# Fitting a two-helix binder around a tryptophan

Let's begin with a tryptophan. It sits in a loop of our target, a DUF4174 domain-containing protein from Rhodobacterales, at a site it shares with a helical stretch of proline, leucine and polar residues. Facing it is a 67-residue minibinder with two helices. Every structure and outcome we discuss is computed, and none has been measured.

Here is the target: MKSFLTLALAALLPCAVWATDTAVQTPADPMAEAAVEDASDELLIVDAADVVPDDMLWDKRLLVIFANTPNDPMFRQQISLLETRAEDLHERDVVVALDTDPATMSALRTRLRPRGFMLAIIGKDGEIKHRKPSPWDTREILQAIDKFPLRRQEMLDRRPAGR

And here is the starting binder: PPLSKEELKKLIKRKIMNAVHEELKGIAADIRAESGDNSPETVDLLDMTIAAIDLAVTKALDAYFAQ

Structure prediction before any mutation:
Amino acid sequence: MKSFLTLALAALLPCAVWATDTAVQTPADPMAEAAVEDASDELLIVDAADVVPDDMLWDKRLLVIFANTPNDPMFRQQISLLETRAEDLHERDVVVALDTDPATMSALRTRLRPRGFMLAIIGKDGEIKHRKPSPWDTREILQAIDKFPLRRQEMLDRRPAGR
Amino acid sequence: PPLSKEELKKLIKRKIMNAVHEELKGIAADIRAESGDNSPETVDLLDMTIAAIDLAVTKALDAYFAQ
């Protein structure tokens, strides 16, 4: 009883690409949206209680920050560190989810069970990749994300911005 | 209400990738049970397989919806 491998991995062809698109213009935007906020320069922050984790799967990475109050010094420090690299986090499809009130009993808090400050990274596959009990420098967070296999593949694909 | 093309693309991708991910976790468990292989190389191969499938599914859906 040996179920061998039928997983014929096809070769994937690659990636191949051929970008013969003629989209060589560099309009900042379709010119319309002078009033539209440029979100790539700011953190995409949500309340963790509003997150439906299954809706993020295979689309976004979650960087979840827990504290017992919004005045926690580690929480404030972590937010400050993240704000200096918001564009880099946005490039990696990161959503920052904040949970500073244990009483909300968010699904993320129930799953991760922090005891005070905690930073966690959940990959696009929904798996917990890192847990840290103290602030983590954003440069190191970016380096850790860049080691994820999905992230390595995204960088090799070289997809145009704006997806 | 009908889903937009972008909503439908995300839903289909999520369902395909969730199914692939669950199957590959089961394959990983079978390899560990049958051979005892827990090596980082085997884990990395399965993770790279998931990443390659994610790219292929994304490209196929993008091509289908591009018109």

The tryptophan is the target's Trp58. The binder's first helix lies against it and the neighboring Asp54, Asp55 and Leu57, while the second also reaches target Pro149, Leu150, Gln153 and Asp157. Mutations are always in the binder, and we compare each mutant with the reference, the best design so far.

## 1. Arg14→Gln/Leu24→Glu/Thr58→Gln

Binder Arg14, on the first helix, forms a salt bridge with target Asp55, hydrogen-bonds to the Asp54 backbone and rests on Leu57. The binder's Leu24 and Thr58 have no lasting contacts.

This mutant is a poorer predicted binder, and it cannot be placed reliably on the target. Losing a positive charge beside two aspartates is a plausible cause, though three things change at once.

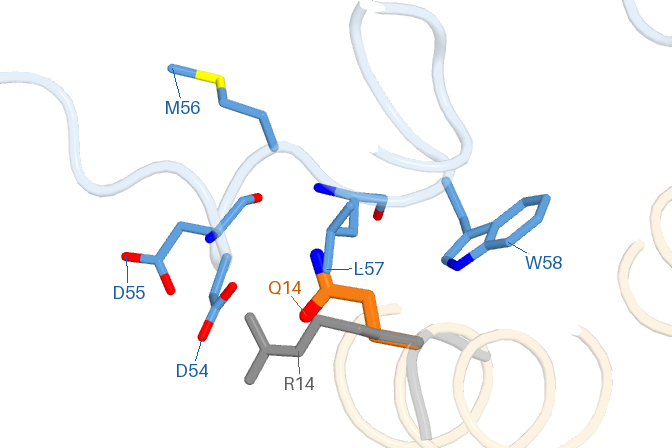
Arg14→Gln near target Asp54, Asp55 and Leu57, overlaid on the reference pose, with the old side chain gray, the new one orange and target residues blue. These views use one predicted model apiece and draw its polar contacts as dashes; the description keeps to bonds found in a majority of the models.

## 2. Ala51→Tyr/Ala52→Ile

Over on the second helix, Ala51 nestles against target Pro149, Leu150 and Gln153. Its neighbor Ala52 makes no regular contact.

We expect a much weaker binder here, and no convincing binding mode emerges. Where a methyl group already meets the target, an aromatic ring may not fit.

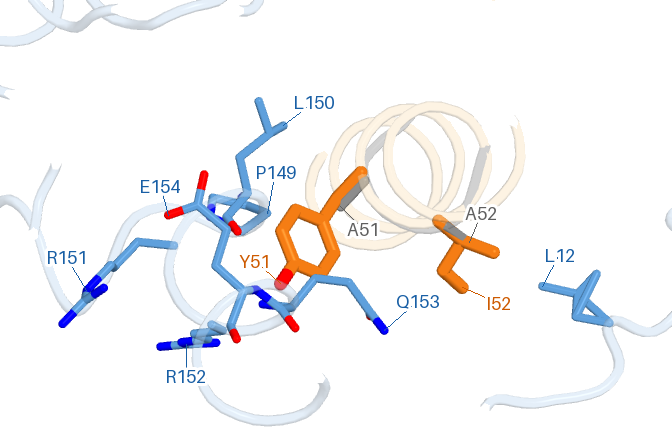
Ala51→Tyr/Ala52→Ile overlaid on the reference pose, near target Pro149, Leu150 and Gln153.

## 3. Val43→Lys/Ile50→Val

Staying on that helix, Ile50 leans on target Trp58, while Val43 is off the interface.

The pair is expected to help, and this mutant becomes the reference. Val50 still meets the tryptophan, Lys43 finds no steady partner, and the binder moves. Perhaps the shorter side chain seats more easily, or the lysine suits an acidic site; the contacts don't decide it.

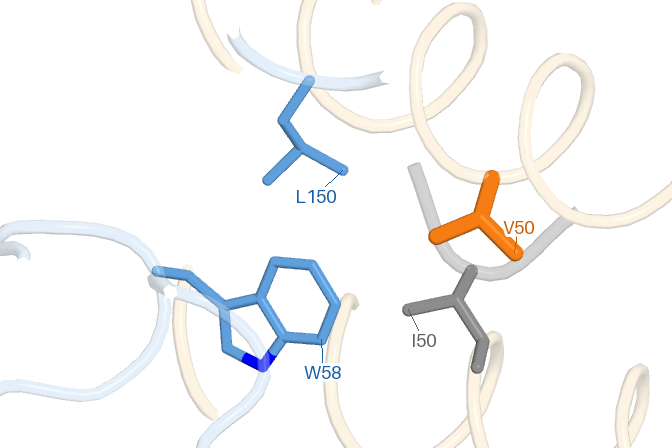
Ile50→Val beside target Trp58 and Leu150.

## 4. Ala33→Glu/Thr58→Ile

Neither Ala33, on the binder's first helix, nor Thr58, on its second, consistently touches the target.

By the score, it's about a tie, so we keep the reference. The new side chains also stay out of contact, although a change of pose brings binder Asp47 near the similarly charged target Asp125.

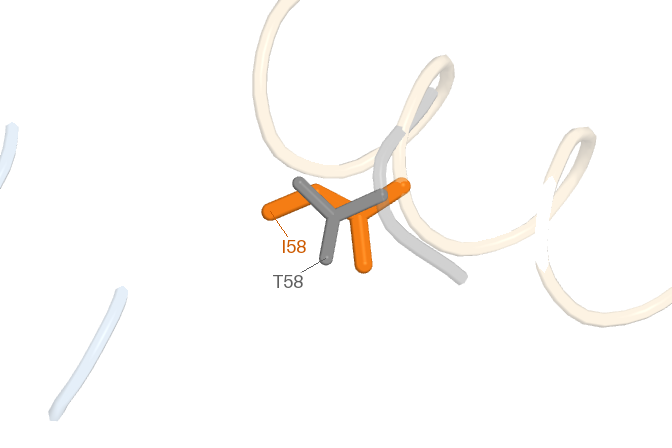
Thr58→Ile, with no target residue close enough to draw.

## 5. Arg14→Ala/Ile16→Phe

In our reference, Arg14 pairs with target Asp55 and lies against Leu57. Ile16, on the same helix, has no target partner.

The result is a far poorer predicted binder, with no dependable pose. Alanine supplies neither the charge nor the reach of arginine, which probably matters, but the bulky phenylalanine could also disturb the binder itself.

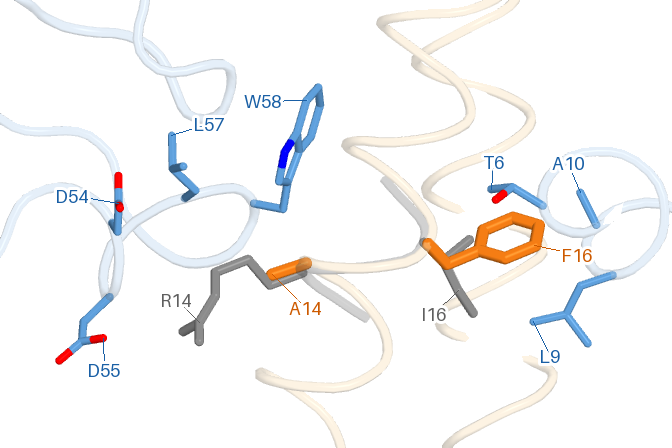
Arg14→Ala/Ile16→Phe overlaid on the reference pose, with target Asp54, Asp55, Leu57 and Trp58.

## 6. His21→Tyr/Asp54→Ser

Binder His21 touches target Trp58, Asp125 and Glu127. On the other helix, the binder's own Asp54 sits against target Leu150, close to the negative charge of Glu154.

This mutant is expected to be a much stronger binder, and it takes over as the reference. Tyr21 keeps the tryptophan contact and hydrogen-bonds to target Asp125, while Ser54 only grazes Trp58. As the binder resettles, its Lys25 pairs with target Glu127 and its Met48 meets Pro149 and Arg152. Binder Lys10 and Arg14 lose their salt bridges, and Val50 leaves the tryptophan. Relief of charge repulsion and the new hydrogen bond are both possible explanations.

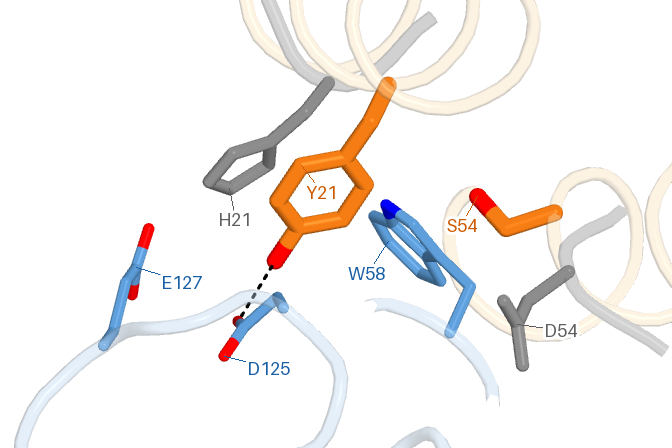
His21→Tyr/Asp54→Ser with target Trp58, Asp125 and Glu127, the old binder overlaid on the new pose.

## 7. Arg14→Lys/Asp47→Phe

Arg14 now rests on target Asp54 and Leu57, and binder Asp47 on target Pro149.

Together these mutations are expected to hurt badly. Lys14 retains only Leu57, and Phe47 stays on the proline. The pose moves, restoring binder Lys10's salt bridge to target Asp59 but pulling binder Asp44 and Met48 off target Arg152. Positive charge alone may not replace arginine's broad, flat tip, or the ring at 47 may push the second helix aside.

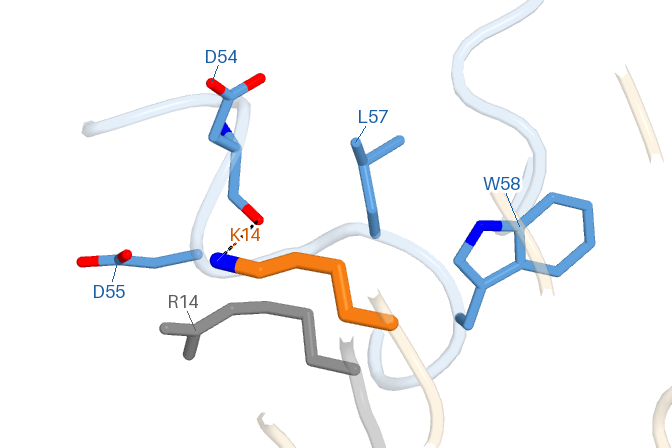
Arg14→Lys near target Asp54, Asp55 and Leu57, the old binder overlaid on the new pose.

## 8. Ala51→His/Gln67→Ile

Ala51 is tucked against target Pro149 and Leu150. Gln67, at the binder's tail, is clear of the interface.

The mutant is far inferior by the score. His51 touches the same two residues, but binder Asp47 and Met48 both lose target Pro149, and Met48 loses Arg152 as well. The ring seems to act as a wedge, keeping its own contacts at its neighbors' expense.

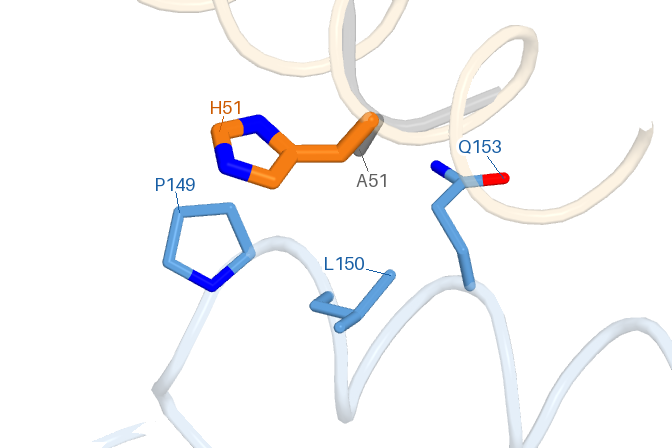
Ala51→His beside target Pro149, Leu150 and Gln153, the old binder overlaid on the new pose.

## 9. Met48→Gln/Ala52→Val

Met48 stretches across target Pro149, Arg152 and Gln153, and one helical turn along, Ala52 also meets Gln153.

We get a poorer predicted binder. Gln48 hydrogen-bonds to target Arg152 and the Pro149 backbone but lets go of Gln153, which Val52 still touches. Why might new hydrogen bonds not pay? Polar groups must shed water to form them, so methionine's nonpolar packing may be worth more. The branched valine could also contribute.

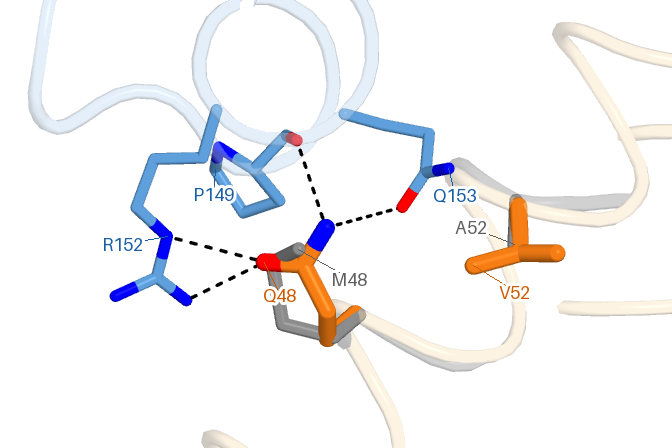
Met48→Gln/Ala52→Val with target Pro149, Arg152 and Gln153, the old binder overlaid on the new pose.

## 10. Met17→Leu/Asp44→Met

Here we have one residue from each helix: Met17 lies on target Trp58, and Asp44 forms a salt bridge with target Arg152.

Predicted binding is weaker for this one. Leu17 stays on the tryptophan, but Met44 merely brushes the arginine. The missing charge pair is the likeliest cost, and binder Arg14 regaining target Asp55 apparently doesn't cover it.

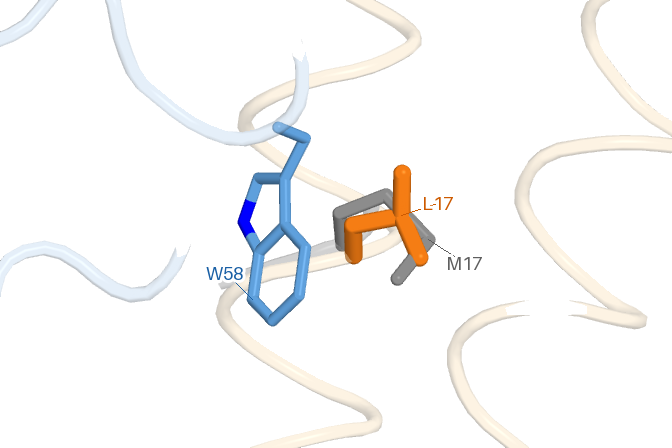
Met17→Leu against target Trp58, the old binder overlaid on the new pose.

## 11. Lys13→Tyr/Ala52→Val/Phe65→Trp

Lys13 holds target Trp58 in two ways, lying against it and hydrogen-bonding to its backbone. Ala52 touches target Gln153, and Phe65 is away from the site.

The trio is expected to hurt. Tyr13 keeps the packing without the hydrogen bond, Val52 hardly reaches Gln153, and binder Asn18 loses its own hydrogen bond to Trp58. A looser grip on the tryptophan is a reasonable reading.

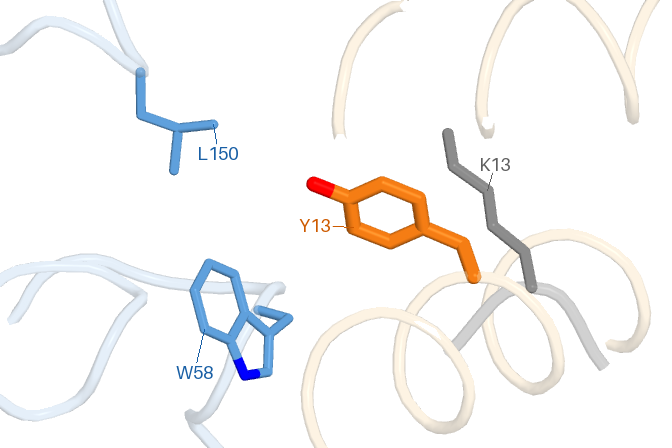
Lys13→Tyr with target Trp58 and Leu150, the old binder overlaid on the new pose.

## 12. Lys13→Leu/Ala51→Leu/Phe65→Gly

These mutations reach both sides of the site, with Lys13 on target Trp58 and Ala51 on Pro149 and Leu150. Phe65 has no target contact.

This is a much poorer predicted binder, and its position on the target is unresolved. We have three suspects: leucine cannot make lysine's hydrogen bond, it may crowd position 51, and glycine tends to destabilize helices.

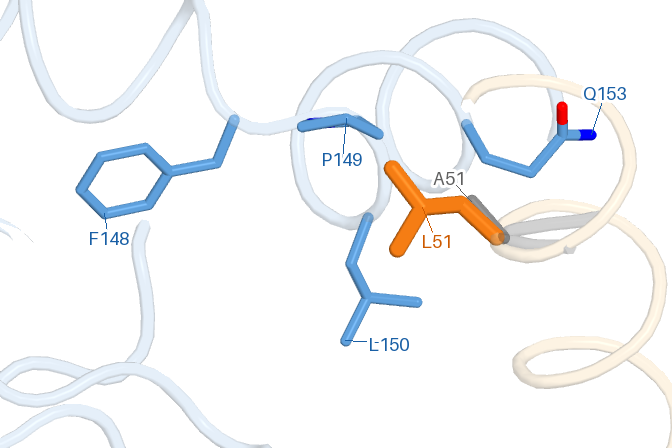
Ala51→Leu overlaid on the reference pose, near target Pro149, Leu150 and Gln153.

## 13. Leu55→Glu/Ala66→Ser

Binder Leu55 spans target Leu150, Gln153, Glu154 and Asp157. Ala66, near the end of the same helix, touches none of the target.

By the score, the mutant is inferior. Glu55 gives up Leu150 and puts a negative charge beside target Glu154 and Asp157, so repulsion is a natural explanation. As the pose shifts, binder Lys13 also loses its hydrogen bond to the tryptophan's backbone.

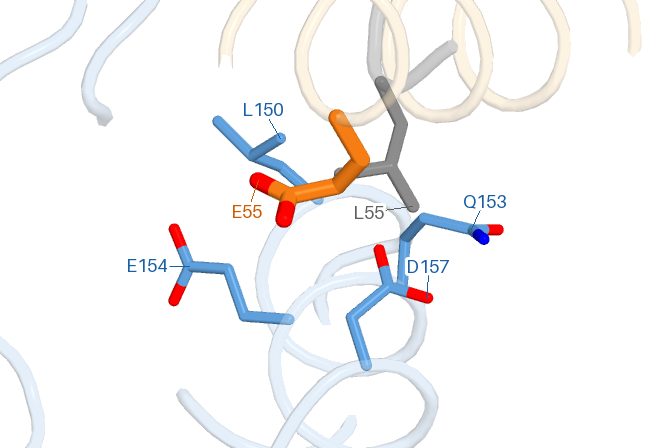
Leu55→Glu among target Leu150, Gln153, Glu154 and Asp157, the old binder overlaid on the new pose.

## 14. Met17→Ile/Ala51→Tyr

Recall that Met17 covers target Trp58, while Ala51 faces Pro149 and Leu150.

We expect this mutant to be a far weaker binder. Ile17 remains on the tryptophan, and Tyr51 even adds a hydrogen bond to target Asp125. But binder Lys13 loses its hydrogen bond to Trp58, and Asp47 comes off target Pro149. As with the other large residues at 51, the likely trouble is space, although each arrives with another mutation.

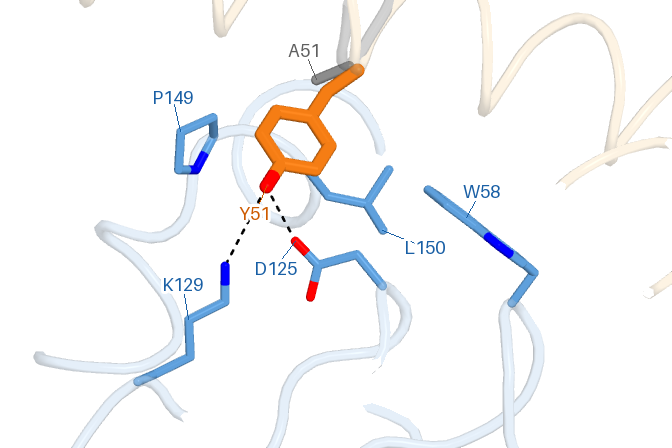
Ala51→Tyr with target Asp125, Pro149 and Leu150, the old binder overlaid on the new pose.

## 15. Tyr21→His/Leu45→Met/Thr58→Ile

Tyr21 rests on target Trp58 and hydrogen-bonds to Asp125. Leu45 makes no steady contact, and binder Thr58 just skims the tryptophan.

This mutant is a better predicted binder, so it is our new reference. His21 touches both partners without the hydrogen bond, and Met45 stays off the interface. Ile58 now packs against the tryptophan, and binder Lys59 settles onto target Asp157, though Lys25 loses target Glu127.

Notice that the same isoleucine reaches nothing in mutant 4. It may be useful only once the pose brings the tryptophan within range, and we cannot separate its effect from the other two mutations.

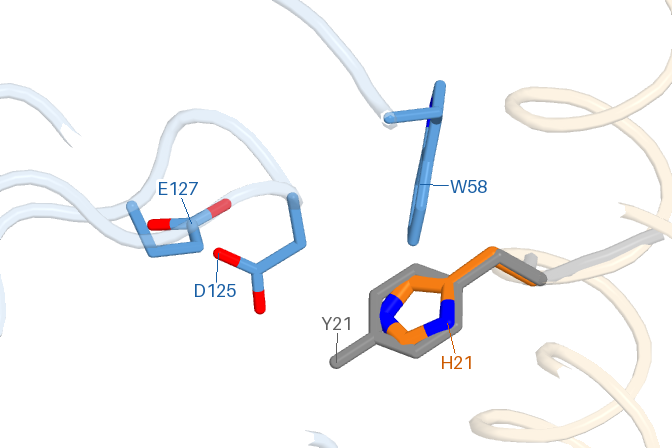
Tyr21→His beside target Trp58, Asp125 and Glu127.

## 16. Glu23→Arg/Arg32→Ile/Thr49→Ala

Glu23 and Arg32 are on the first helix, Thr49 is on the second, and none engages the target.

Predicted binding is essentially unchanged, and the reference stands. The replacements stay out of contact too, which probably explains the tolerance. Elsewhere, binder Arg14 gains a salt bridge to target Asp54, while Lys59 packs less against target Asp157.

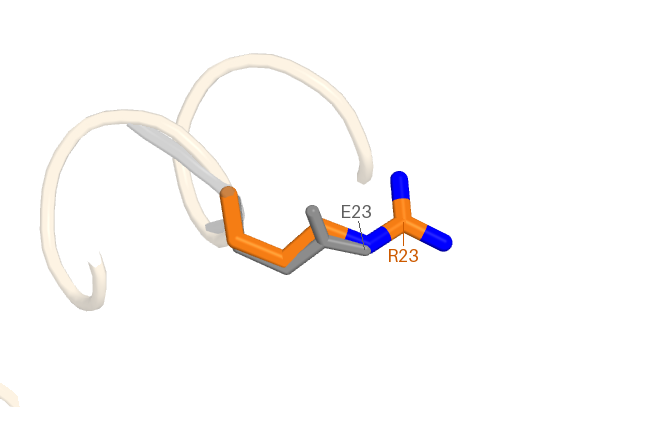
Glu23→Arg, with no target residue near enough to show.

## 17. Ala33→Glu/Ser54→Asp

In the current reference, neither Ala33 nor Ser54 has a regular target partner.

The pair is expected to hurt a great deal. Glu33 remains unengaged, but the restored aspartate presses on target Leu150 and the binder shifts. Its Arg14 loses target Asp54, Met48 loses Arg152, and Ala52 loses Gln153. Since Glu33 is tolerated in mutant 4, suspicion falls on a charge set against a nonpolar leucine, at least in this pose.

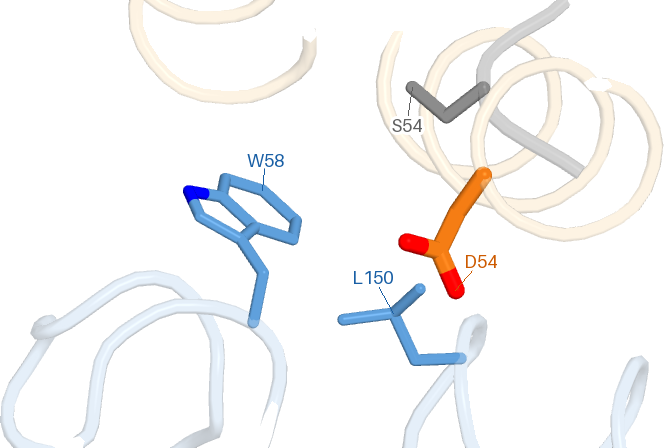
Ser54→Asp with target Trp58 and Leu150, the old binder overlaid on the new pose.

## 18. Lys13→Gly/Ala52→Ser/Leu55→Ile

All three positions meet the target: Lys13 at Trp58, Ala52 at Gln153, and Leu55 from Leu150 through to Asp157.

Out comes a far poorer predicted binder. Gly13 has no side chain to offer the tryptophan, and Ile55 no longer reaches Asp157, while Ser52 keeps its contact. Losses on both helices probably add up, and the glycine may loosen the first helix too.

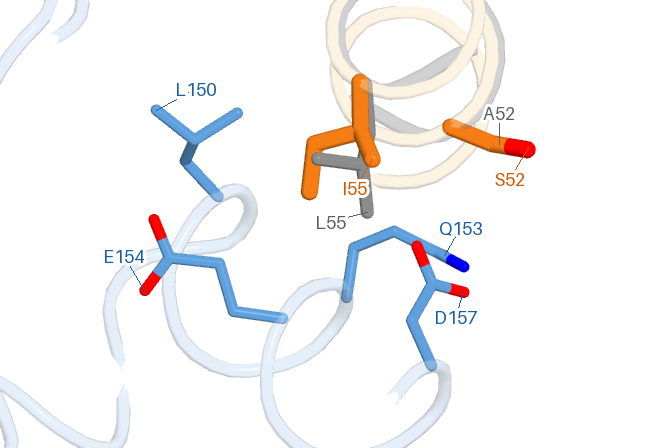
Ala52→Ser/Leu55→Ile with target Leu150, Gln153, Glu154 and Asp157, the old binder overlaid on the new pose.

## 19. Leu24→Ser/Ala33→Glu/Ser54→Asp

This is mutant 17 with one further mutation, at Leu24 on the first helix. None of the three original residues steadily touches the target.

By the score, it is roughly level with the reference, which we retain. The pose holds, binder Asp54 touches target Trp58 instead of Leu150, and binder Arg14 forms a salt bridge with the target's Asp54. Ser24 contacts nothing on the target, so its influence is unexplained. Evidently the cost of an aspartate at 54 depends on its setting.

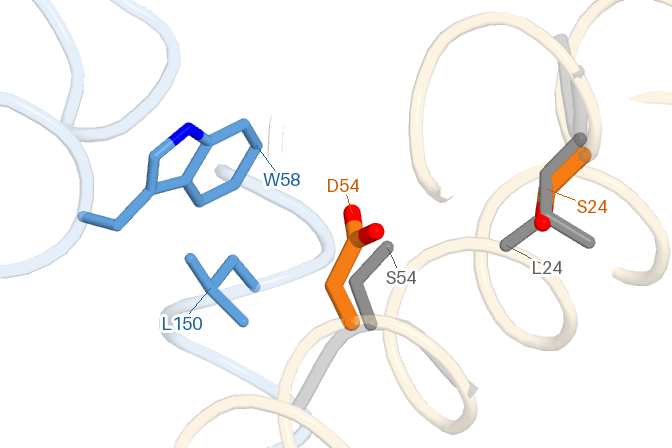
Leu24→Ser/Ser54→Asp with target Trp58 and Leu150.

## What this target wants

The best design overall is mutant 15: PPLSKEELKKLIKRKIMNAVHEELKGIAADIRAESGDNSPETKDMLDMTVAAISLAVIKALDAYFAQ

It carries Val43→Lys/Leu45→Met/Ile50→Val/Asp54→Ser/Thr58→Ile, with histidine back at 21. It is a far better predicted binder than the starting design, and its interface is modelled with confidence.

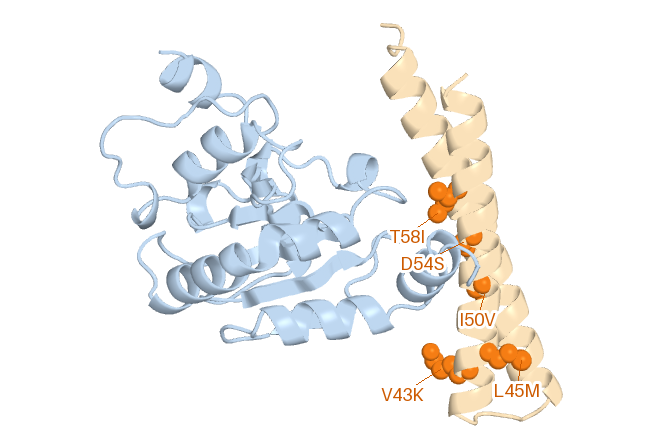
The whole final complex, with the target pale blue, the binder pale orange and side chains that differ from the start as orange spheres.

So what do the predictions favor, bearing in mind that mutations always come in groups? First, they favor surrounding target Trp58. The binder's Met17, His21 and Ile58 supply packing, while Lys13 and Asn18 supply hydrogen bonds. Beside them, arginine is preferred at binder position 14, over target Asp54 and Leu57.

Second, they favor a close fit along target Pro149 to Asp157. That means alanine at binder positions 51 and 52, flanked by the larger nonpolar Met48 and Leu55. At the edges, binder Asp44 pairs with target Arg152, and binder Lys59 with target Asp157. A small, neutral serine is the safer choice at binder position 54.

They disfavor bulk at binder position 51, negative charge at 55, and replacing Lys13 or Arg14. An extra hydrogen bond is no guarantee either: at this site, the predictions favor keeping both helices seated together.